Client: My target is a Clostridium HEPN-like nuclease of the MAE_28990/MAE_18760 family, possibly just one domain.

Target: MSSNQIKELKDYLNEEIEWRIAELGIIKANTTIKNLSERRKEVIIKYSVMAIYSLFEGFVVKSFQEYINQINKKKIKRKELNIKLITYHIDSKYKLNDKRSNRSSKESFVTELNNFFCKEEIELGRKIETQSNVNMKVLNNLLYSFNLESIENSDLEGKLNKLLMFRNSLAHGETSLRVDSELIQIFTDTVVRLMDLINDKIIEGIISEKYLA

Starting minibinder: MTPSEEYMEIWLEFREKLNRLTEEAIEKVEGMSPEERKEPLKDYVDKAEEIREEYMEKVRELDERVREEAES

Predicted complex (target, then binder):
Amino acid sequence: MSSNQIKELKDYLNEEIEWRIAELGIIKANTTIKNLSERRKEVIIKYSVMAIYSLFEGFVVKSFQEYINQINKKKIKRKELNIKLITYHIDSKYKLNDKRSNRSSKESFVTELNNFFCKEEIELGRKIETQSNVNMKVLNNLLYSFNLESIENSDLEGKLNKLLMFRNSLAHGETSLRVDSELIQIFTDTVVRLMDLINDKIIEGIISEKYLA
Amino acid sequence: MTPSEEYMEIWLEFREKLNRLTEEAIEKVEGMSPEERKEPLKDYVDKAEEIREEYMEKVRELDERVREEAES
Repeated sequence: MSSNQIKELKDYLNEEIEWRIAELGIIKANTTIKNLSERRKEVIIKYSVMAIYSLFEGFVVKSFQEYINQINKKKIKRKELNIKLITYHIDSKYKLNDKRSNRSSKESFVTELNNFFCKEEIELGRKIETQSNVNMKVLNNLLYSFNLESIENSDLEGKLNKLLMFRNSLAHGETSLRVDSELIQIFTDTVVRLMDLINDKIIEGIISEKYLA
Repeated sequence: MTPSEEYMEIWLEFREKLNRLTEEAIEKVEGMSPEERKEPLKDYVDKAEEIREEYMEKVRELDERVREEAES
């Protein structure tokens, strides 16, 4: 991979992080709004939880999609590609657990697998599976699938789990959920830290050519 | 300057430093074998963590100031 391609990926990730950081900064600042009723502040703060998570999940999807895009531009031969990326591609494309139960799906899978192995070059699919619930386990499974180093941080994992718990409670209409400005600061700082770490893992991976066998 | 603008300014300063470090690492490792890259990449990671710690401290200070102003 050329230095220009790596810089293109870096610039893309910088742009995607930058506007998300701007949004998160506004969310943090909203905890200081004066002369609003306590009810209005409470509503603003509660729905900030959903925005924080959406900014994070969006970055996870966009960052891995661009990583795949840059790998595909390299036109790497199938034999030279790391088996973890091939495994992820095949599993994502065919949903092997769900589709093997009927004959038509099995015949389609076998046909596609044969076509895959007959080709010298492969184009990886850009579908990123987040389950709409990106916790640290989901994130580390994605990193593993691309042969990237995991993020091992129990403090961040706990904070991300709490963010998801609050997001899920709000989605179910829970009205007793208590969120204050300190918690919003924790959630935004957690998301910023995780986006930065994901950026680092992807950049370290492309520099180290972790996509190769 | 608004708090949201201050958060962005702190972030941009951090990203400028990290971008320079990253571009230096990219050029330094060009043409190296995987084994040869280990030490330069470790150096890059260590320096990136120093820059990141400086950033996190600035954010912590701004968070505290924002909270104090909200209480006044």

Where is the site?

Consultant: The binder's two helices lie across a mostly helical surface, running from target Ser3 to Lys34 and from Gln185 to Glu209. All structures here are computed, and outcomes reflect predicted interface scores, not measured affinities.

Client: How does the binder mutation p.Val59Thr fare?

Consultant: Val59 grazes target Lys28 and Asp189. The variant scores below the starting design, which remains the baseline. No reliable pose emerges, and such faint contacts don't explain why.

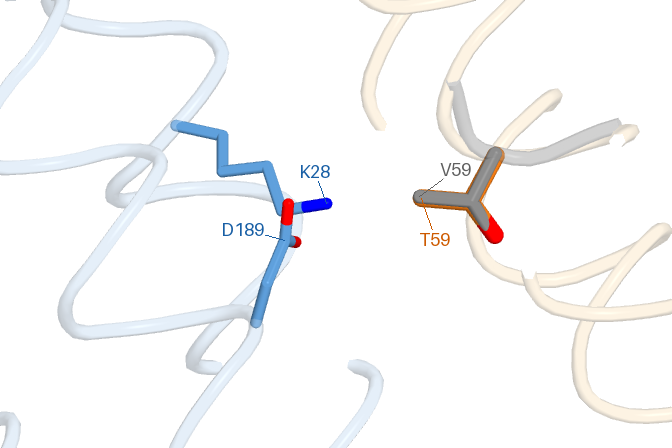
Close-up of p.Val59Thr near target Lys28 and Asp189, superimposed on the earlier pose, with the old side chain gray, the new orange and target residues blue. Only one of the repeated predictions is pictured each time, with dashes for its possible hydrogen bonds; some don't hold up in repeat predictions, and the text doesn't count them.

Client: And p.Pro3Ser?

Consultant: Pro3, in the first helix, just brushes target Ala29. This scores above the baseline and replaces it. Ser3 makes equally little contact, and binder Glu49 loses a salt bridge to target Arg193, so the contacts leave the gain unexplained.

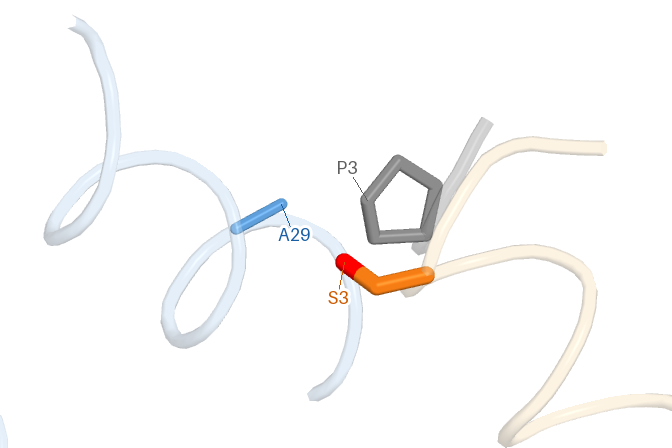
Close-up of p.Pro3Ser with target Ala29.

Client: What about p.Leu12Glu/p.Leu41Asn/p.Asp63Thr?

Consultant: Leu12 skims target Glu18, Leu41 rests on target Ile207, and Asp63 pairs with target Lys28 and contacts Gln185. The variant is far inferior by the score. The pose changes, and no new residue holds a steady contact. Lost packing and charge pairing may both contribute.

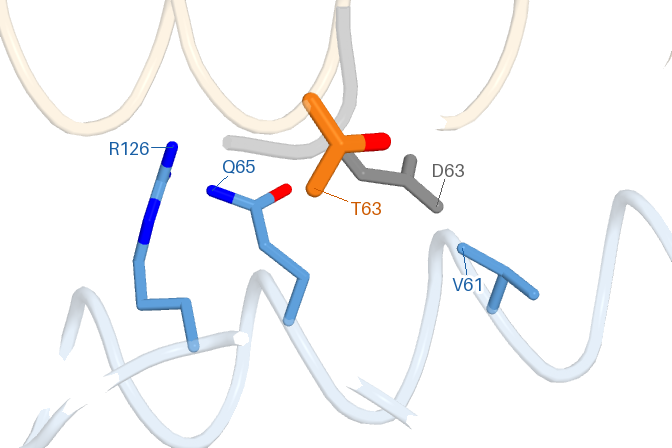
Superimposed close-up of p.Asp63Thr with target Val61, Gln65 and Arg126.

Client: Next, p.Ser4Ala/p.Phe14Tyr/p.Asp63Asn?

Consultant: Ser4 lies against target Gly25 and Ile26, and Phe14 against target Asp196. Asp63, though paired with target Lys28, sits near the like-charged Asp189. The trio scores above the baseline and is carried forward. Ala4 keeps target Ile26, Tyr14 adds a hydrogen bond to target Asp196, and Asn63 hydrogen-bonds to both target Lys28 and Asp189. Added bonding and less repulsion plausibly help, but no mutation can be credited individually.

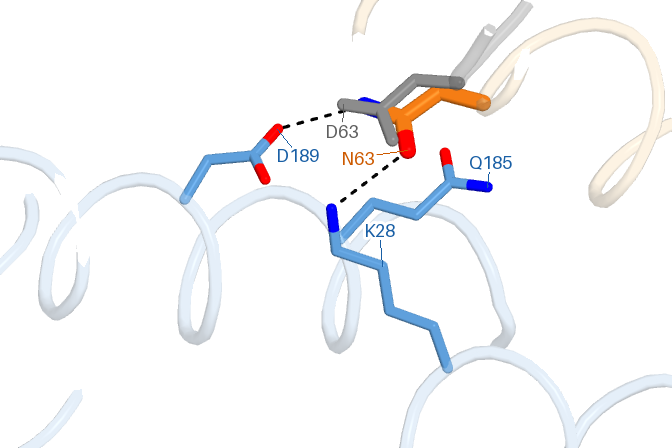
Close-up of p.Asp63Asn with target Lys28, Gln185 and Asp189.

Client: What comes of p.Glu27Trp/p.Leu41Ile/p.Val66Leu?

Consultant: Glu27 forms a salt bridge with target Lys7, Leu41 meets target Ile207, and Val66 lightly touches the patch around target Thr32. The result scores far below the baseline. Ile41 contacts target Ile207 and Ser208, but Trp27 and Leu66 find no lasting partner. Losing Glu27's charge may matter, although binder Glu23 takes over its pairing.

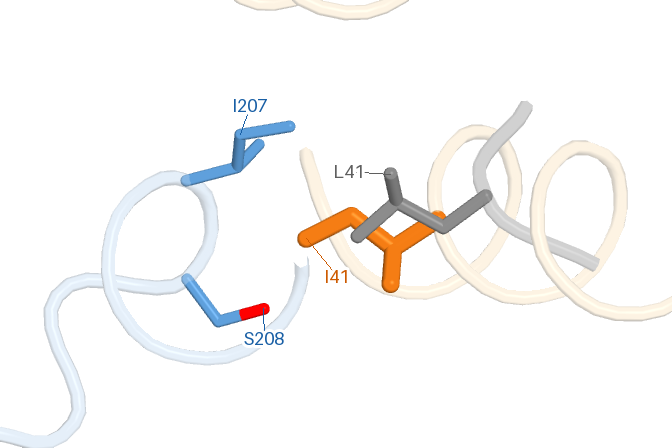
Close-up of p.Leu41Ile with target Ile207 and Ser208.

Client: And p.Arg37Lys?

Consultant: Arg37 hydrogen-bonds to the backbone of target Ile207 and pairs with Glu209. The variant is superior by the score and becomes the baseline. Lys37 preserves both interactions, so a positive charge seems to suit this spot, though the contacts don't show why lysine is preferred.

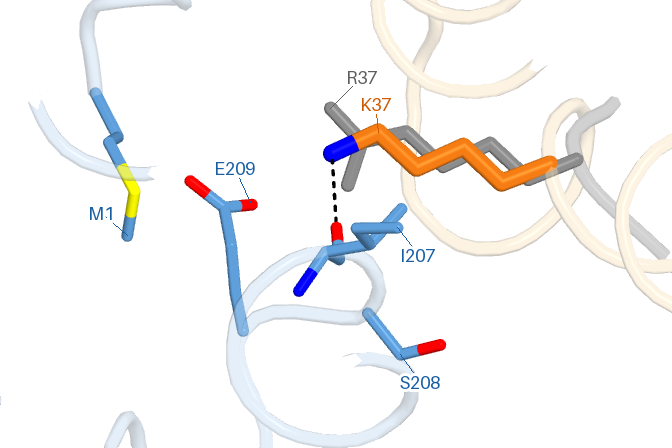
Close-up of p.Arg37Lys with target Ile207, Ser208 and Glu209.

Client: How about p.Glu30Arg/p.Val45Ile/p.Asn63Ile?

Consultant: Glu30, in the loop, hydrogen-bonds to target Ser3, Val45 grazes target Glu204, and Asn63 bonds to target Lys28, Gln185 and Asp189. This combination scores far below the baseline, with no dependable pose. Isoleucine cannot reproduce Asn63's side-chain hydrogen bonds, but the charge reversal at position 30 could also be responsible.

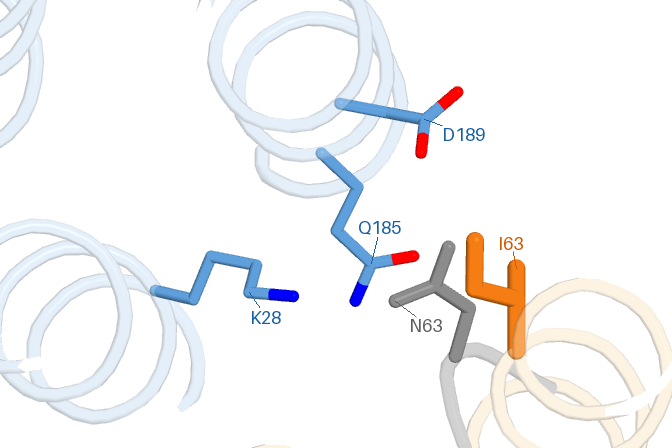
Close-up of p.Asn63Ile with target Lys28, Gln185 and Asp189.

Client: What does p.Met8Leu do?

Consultant: Met8 lies against target Glu18 and Ala22. The variant scores about level with the baseline, so methionine stays. Leu8 retains only target Ala22, suggesting that the other contact is dispensable.

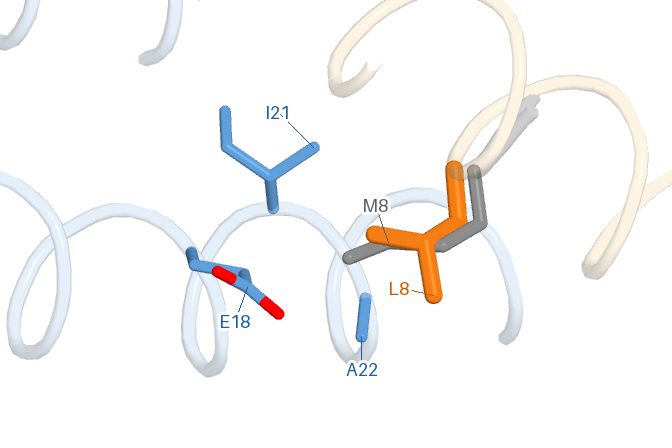
Close-up of p.Met8Leu with target Glu18, Ile21 and Ala22.

Client: And p.Tyr14Gly?

Consultant: Tyr14 both leans on and hydrogen-bonds to target Asp196. By the score, the variant is inferior. Gly14 makes no steady contact. The missing ring and hydroxyl probably count, and glycine may also loosen the helix.

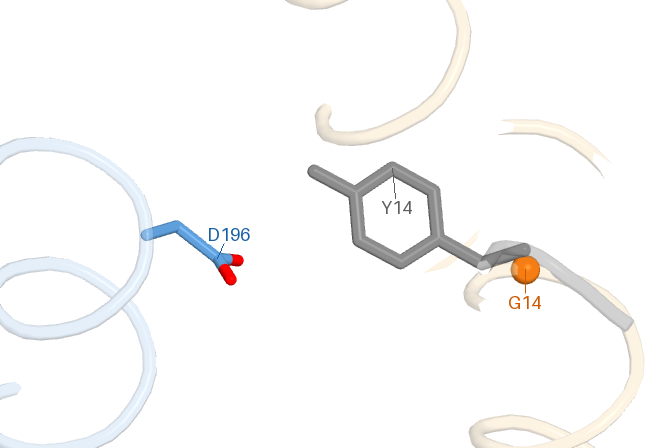
Close-up of p.Tyr14Gly with target Asp196.

Client: What happens with p.Arg67Met?

Consultant: Arg67 rests against target Glu182 and hydrogen-bonds to Gln185. This one scores below the baseline. Met67 touches target Ser181, Glu182 and Gln185 without that bond, so packing apparently cannot replace a charged donor on this polar patch.

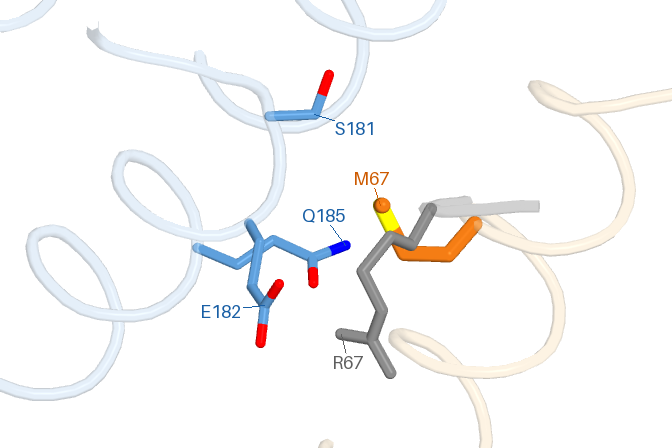
Close-up of p.Arg67Met with target Ser181, Glu182 and Gln185.

Client: What about p.Leu41Ile alone?

Consultant: Leu41 sits against target Ile207. The score is essentially unchanged, and leucine is retained. Ile41 keeps that hydrophobic contact and adds target Ser208. The earlier triple variant containing it therefore probably suffered from its other mutations.

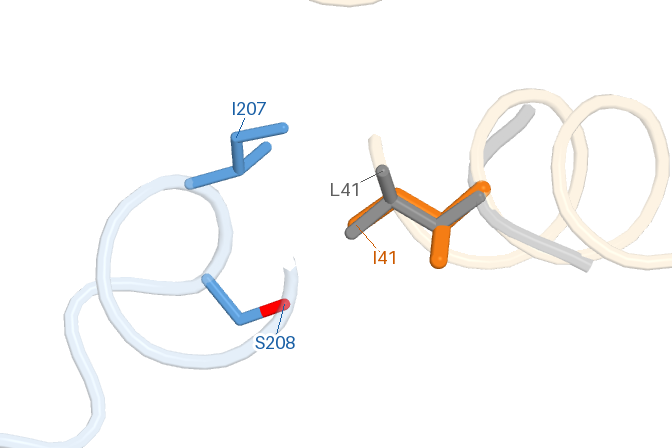
Close-up of p.Leu41Ile with target Ile207 and Ser208.

Client: And p.Leu12Ile/p.Glu30Gln/p.Val59Ala?

Consultant: Leu12 packs against target Glu18, Glu30 bonds to target Ser3, and Val59 skims target Lys28 and Asp189. Together the mutations score below the baseline. Gln30 keeps its hydrogen bond, while Ile12 and Ala59 have no steady contacts. Lost packing is a possible cause, but the effects cannot be separated.

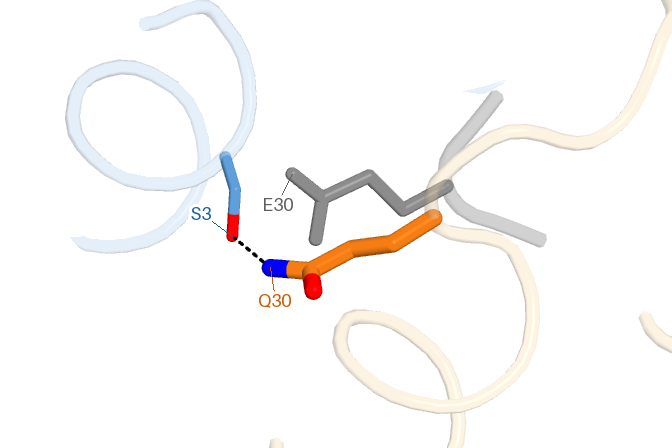
Close-up of p.Glu30Gln with target Ser3.

Client: How does p.Tyr7Glu compare?

Consultant: Tyr7 covers target Gly25 and Lys28. The variant is far inferior by the score. Glu7 gains a salt bridge to target Lys28 but approaches the negative Asp189. That pairing seems a poor trade for lost ring packing and added repulsion.

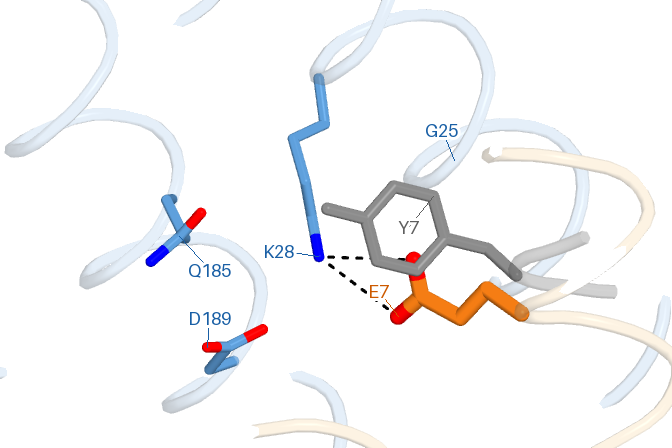
Close-up of p.Tyr7Glu with target Gly25, Lys28, Gln185 and Asp189.

Client: And p.Ala4Leu?

Consultant: Ala4 touches target Ile26. The mutation scores below the baseline. Leu4 also reaches target Gly25, but binder Tyr7, Met8 and Trp11 each lose a contact, suggesting that the extra bulk disturbs the first helix's fit.

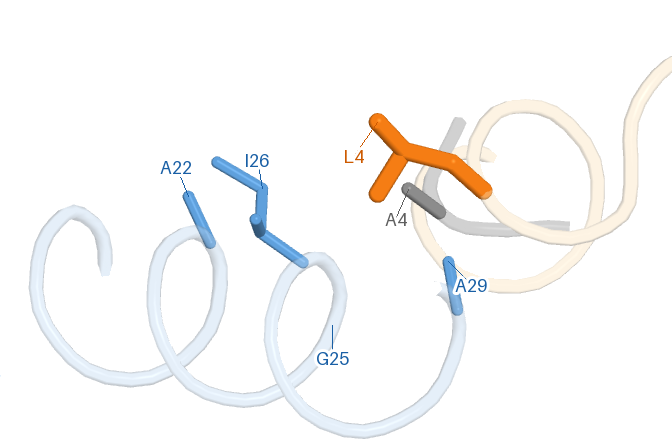
Close-up of p.Ala4Leu with target Ala22, Gly25, Ile26 and Ala29.

Client: What about p.Trp11Val?

Consultant: Trp11 spans target Ile17, Ile21 and Val192. The variant scores far below the baseline. Val11 reaches only target Ile21, and nearby binder residues lose contacts too. Valine is probably too small to cover this hydrophobic patch.

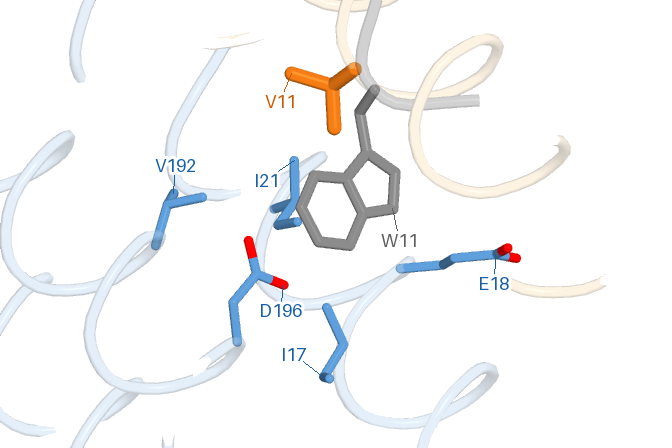
Close-up of p.Trp11Val with target Ile17, Ile21 and Val192.

Client: And p.Arg52Tyr?

Consultant: Arg52 forms salt bridges with target Asp196 and Asp200 while lying against the like-charged Arg193. The variant roughly ties with the baseline, which stands. Tyr52 keeps only the packing against target Arg193. Relief from repulsion may offset the lost bridges.

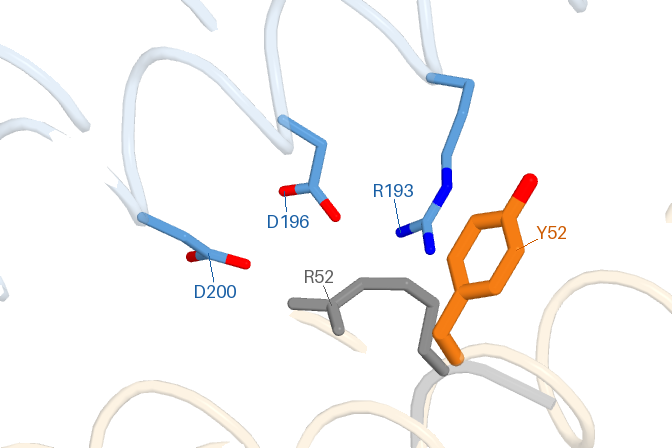
Close-up of p.Arg52Tyr with target Arg193, Asp196 and Asp200.

Client: Which design is best overall?

Consultant: The one carrying p.Pro3Ser/p.Ser4Ala/p.Phe14Tyr/p.Arg37Lys/p.Asp63Asn. It scores far above the start, with a confidently predicted interface.

Final minibinder: MTSAEEYMEIWLEYREKLNRLTEEAIEKVEGMSPEEKKEPLKDYVDKAEEIREEYMEKVRELNERVREEAES

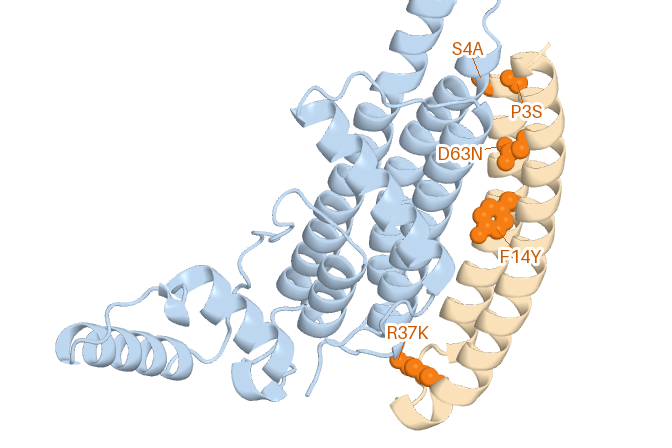
The final complex, with the target pale blue, the binder pale orange and side chains differing from the start as orange spheres.

Client: So what does this target want from a binder?

Consultant: The predictions favor large aromatics along the first helix: Trp11 over target Ile17, Ile21 and Val192, Tyr7 against target Gly25 and Lys28, and Tyr14 at target Asp196. They prefer a small residue at binder position 4, and serine over proline at 3.

On the second helix, they favor Lys37 by target Glu209, Arg67 by target Gln185, valine at 59, and leucine or isoleucine at 41 against target Ile207. Neutral, polar Asn63 appears to suit the gap between target Lys28 and Asp189, though it is never tested alone. Binder positions 8 and 52 tolerate leucine and tyrosine, respectively.

For predicted binding, avoid shrinking the aromatics, adding bulk at position 4, placing negative charge near target Asp189, or trading Arg67's hydrogen bond for packing alone.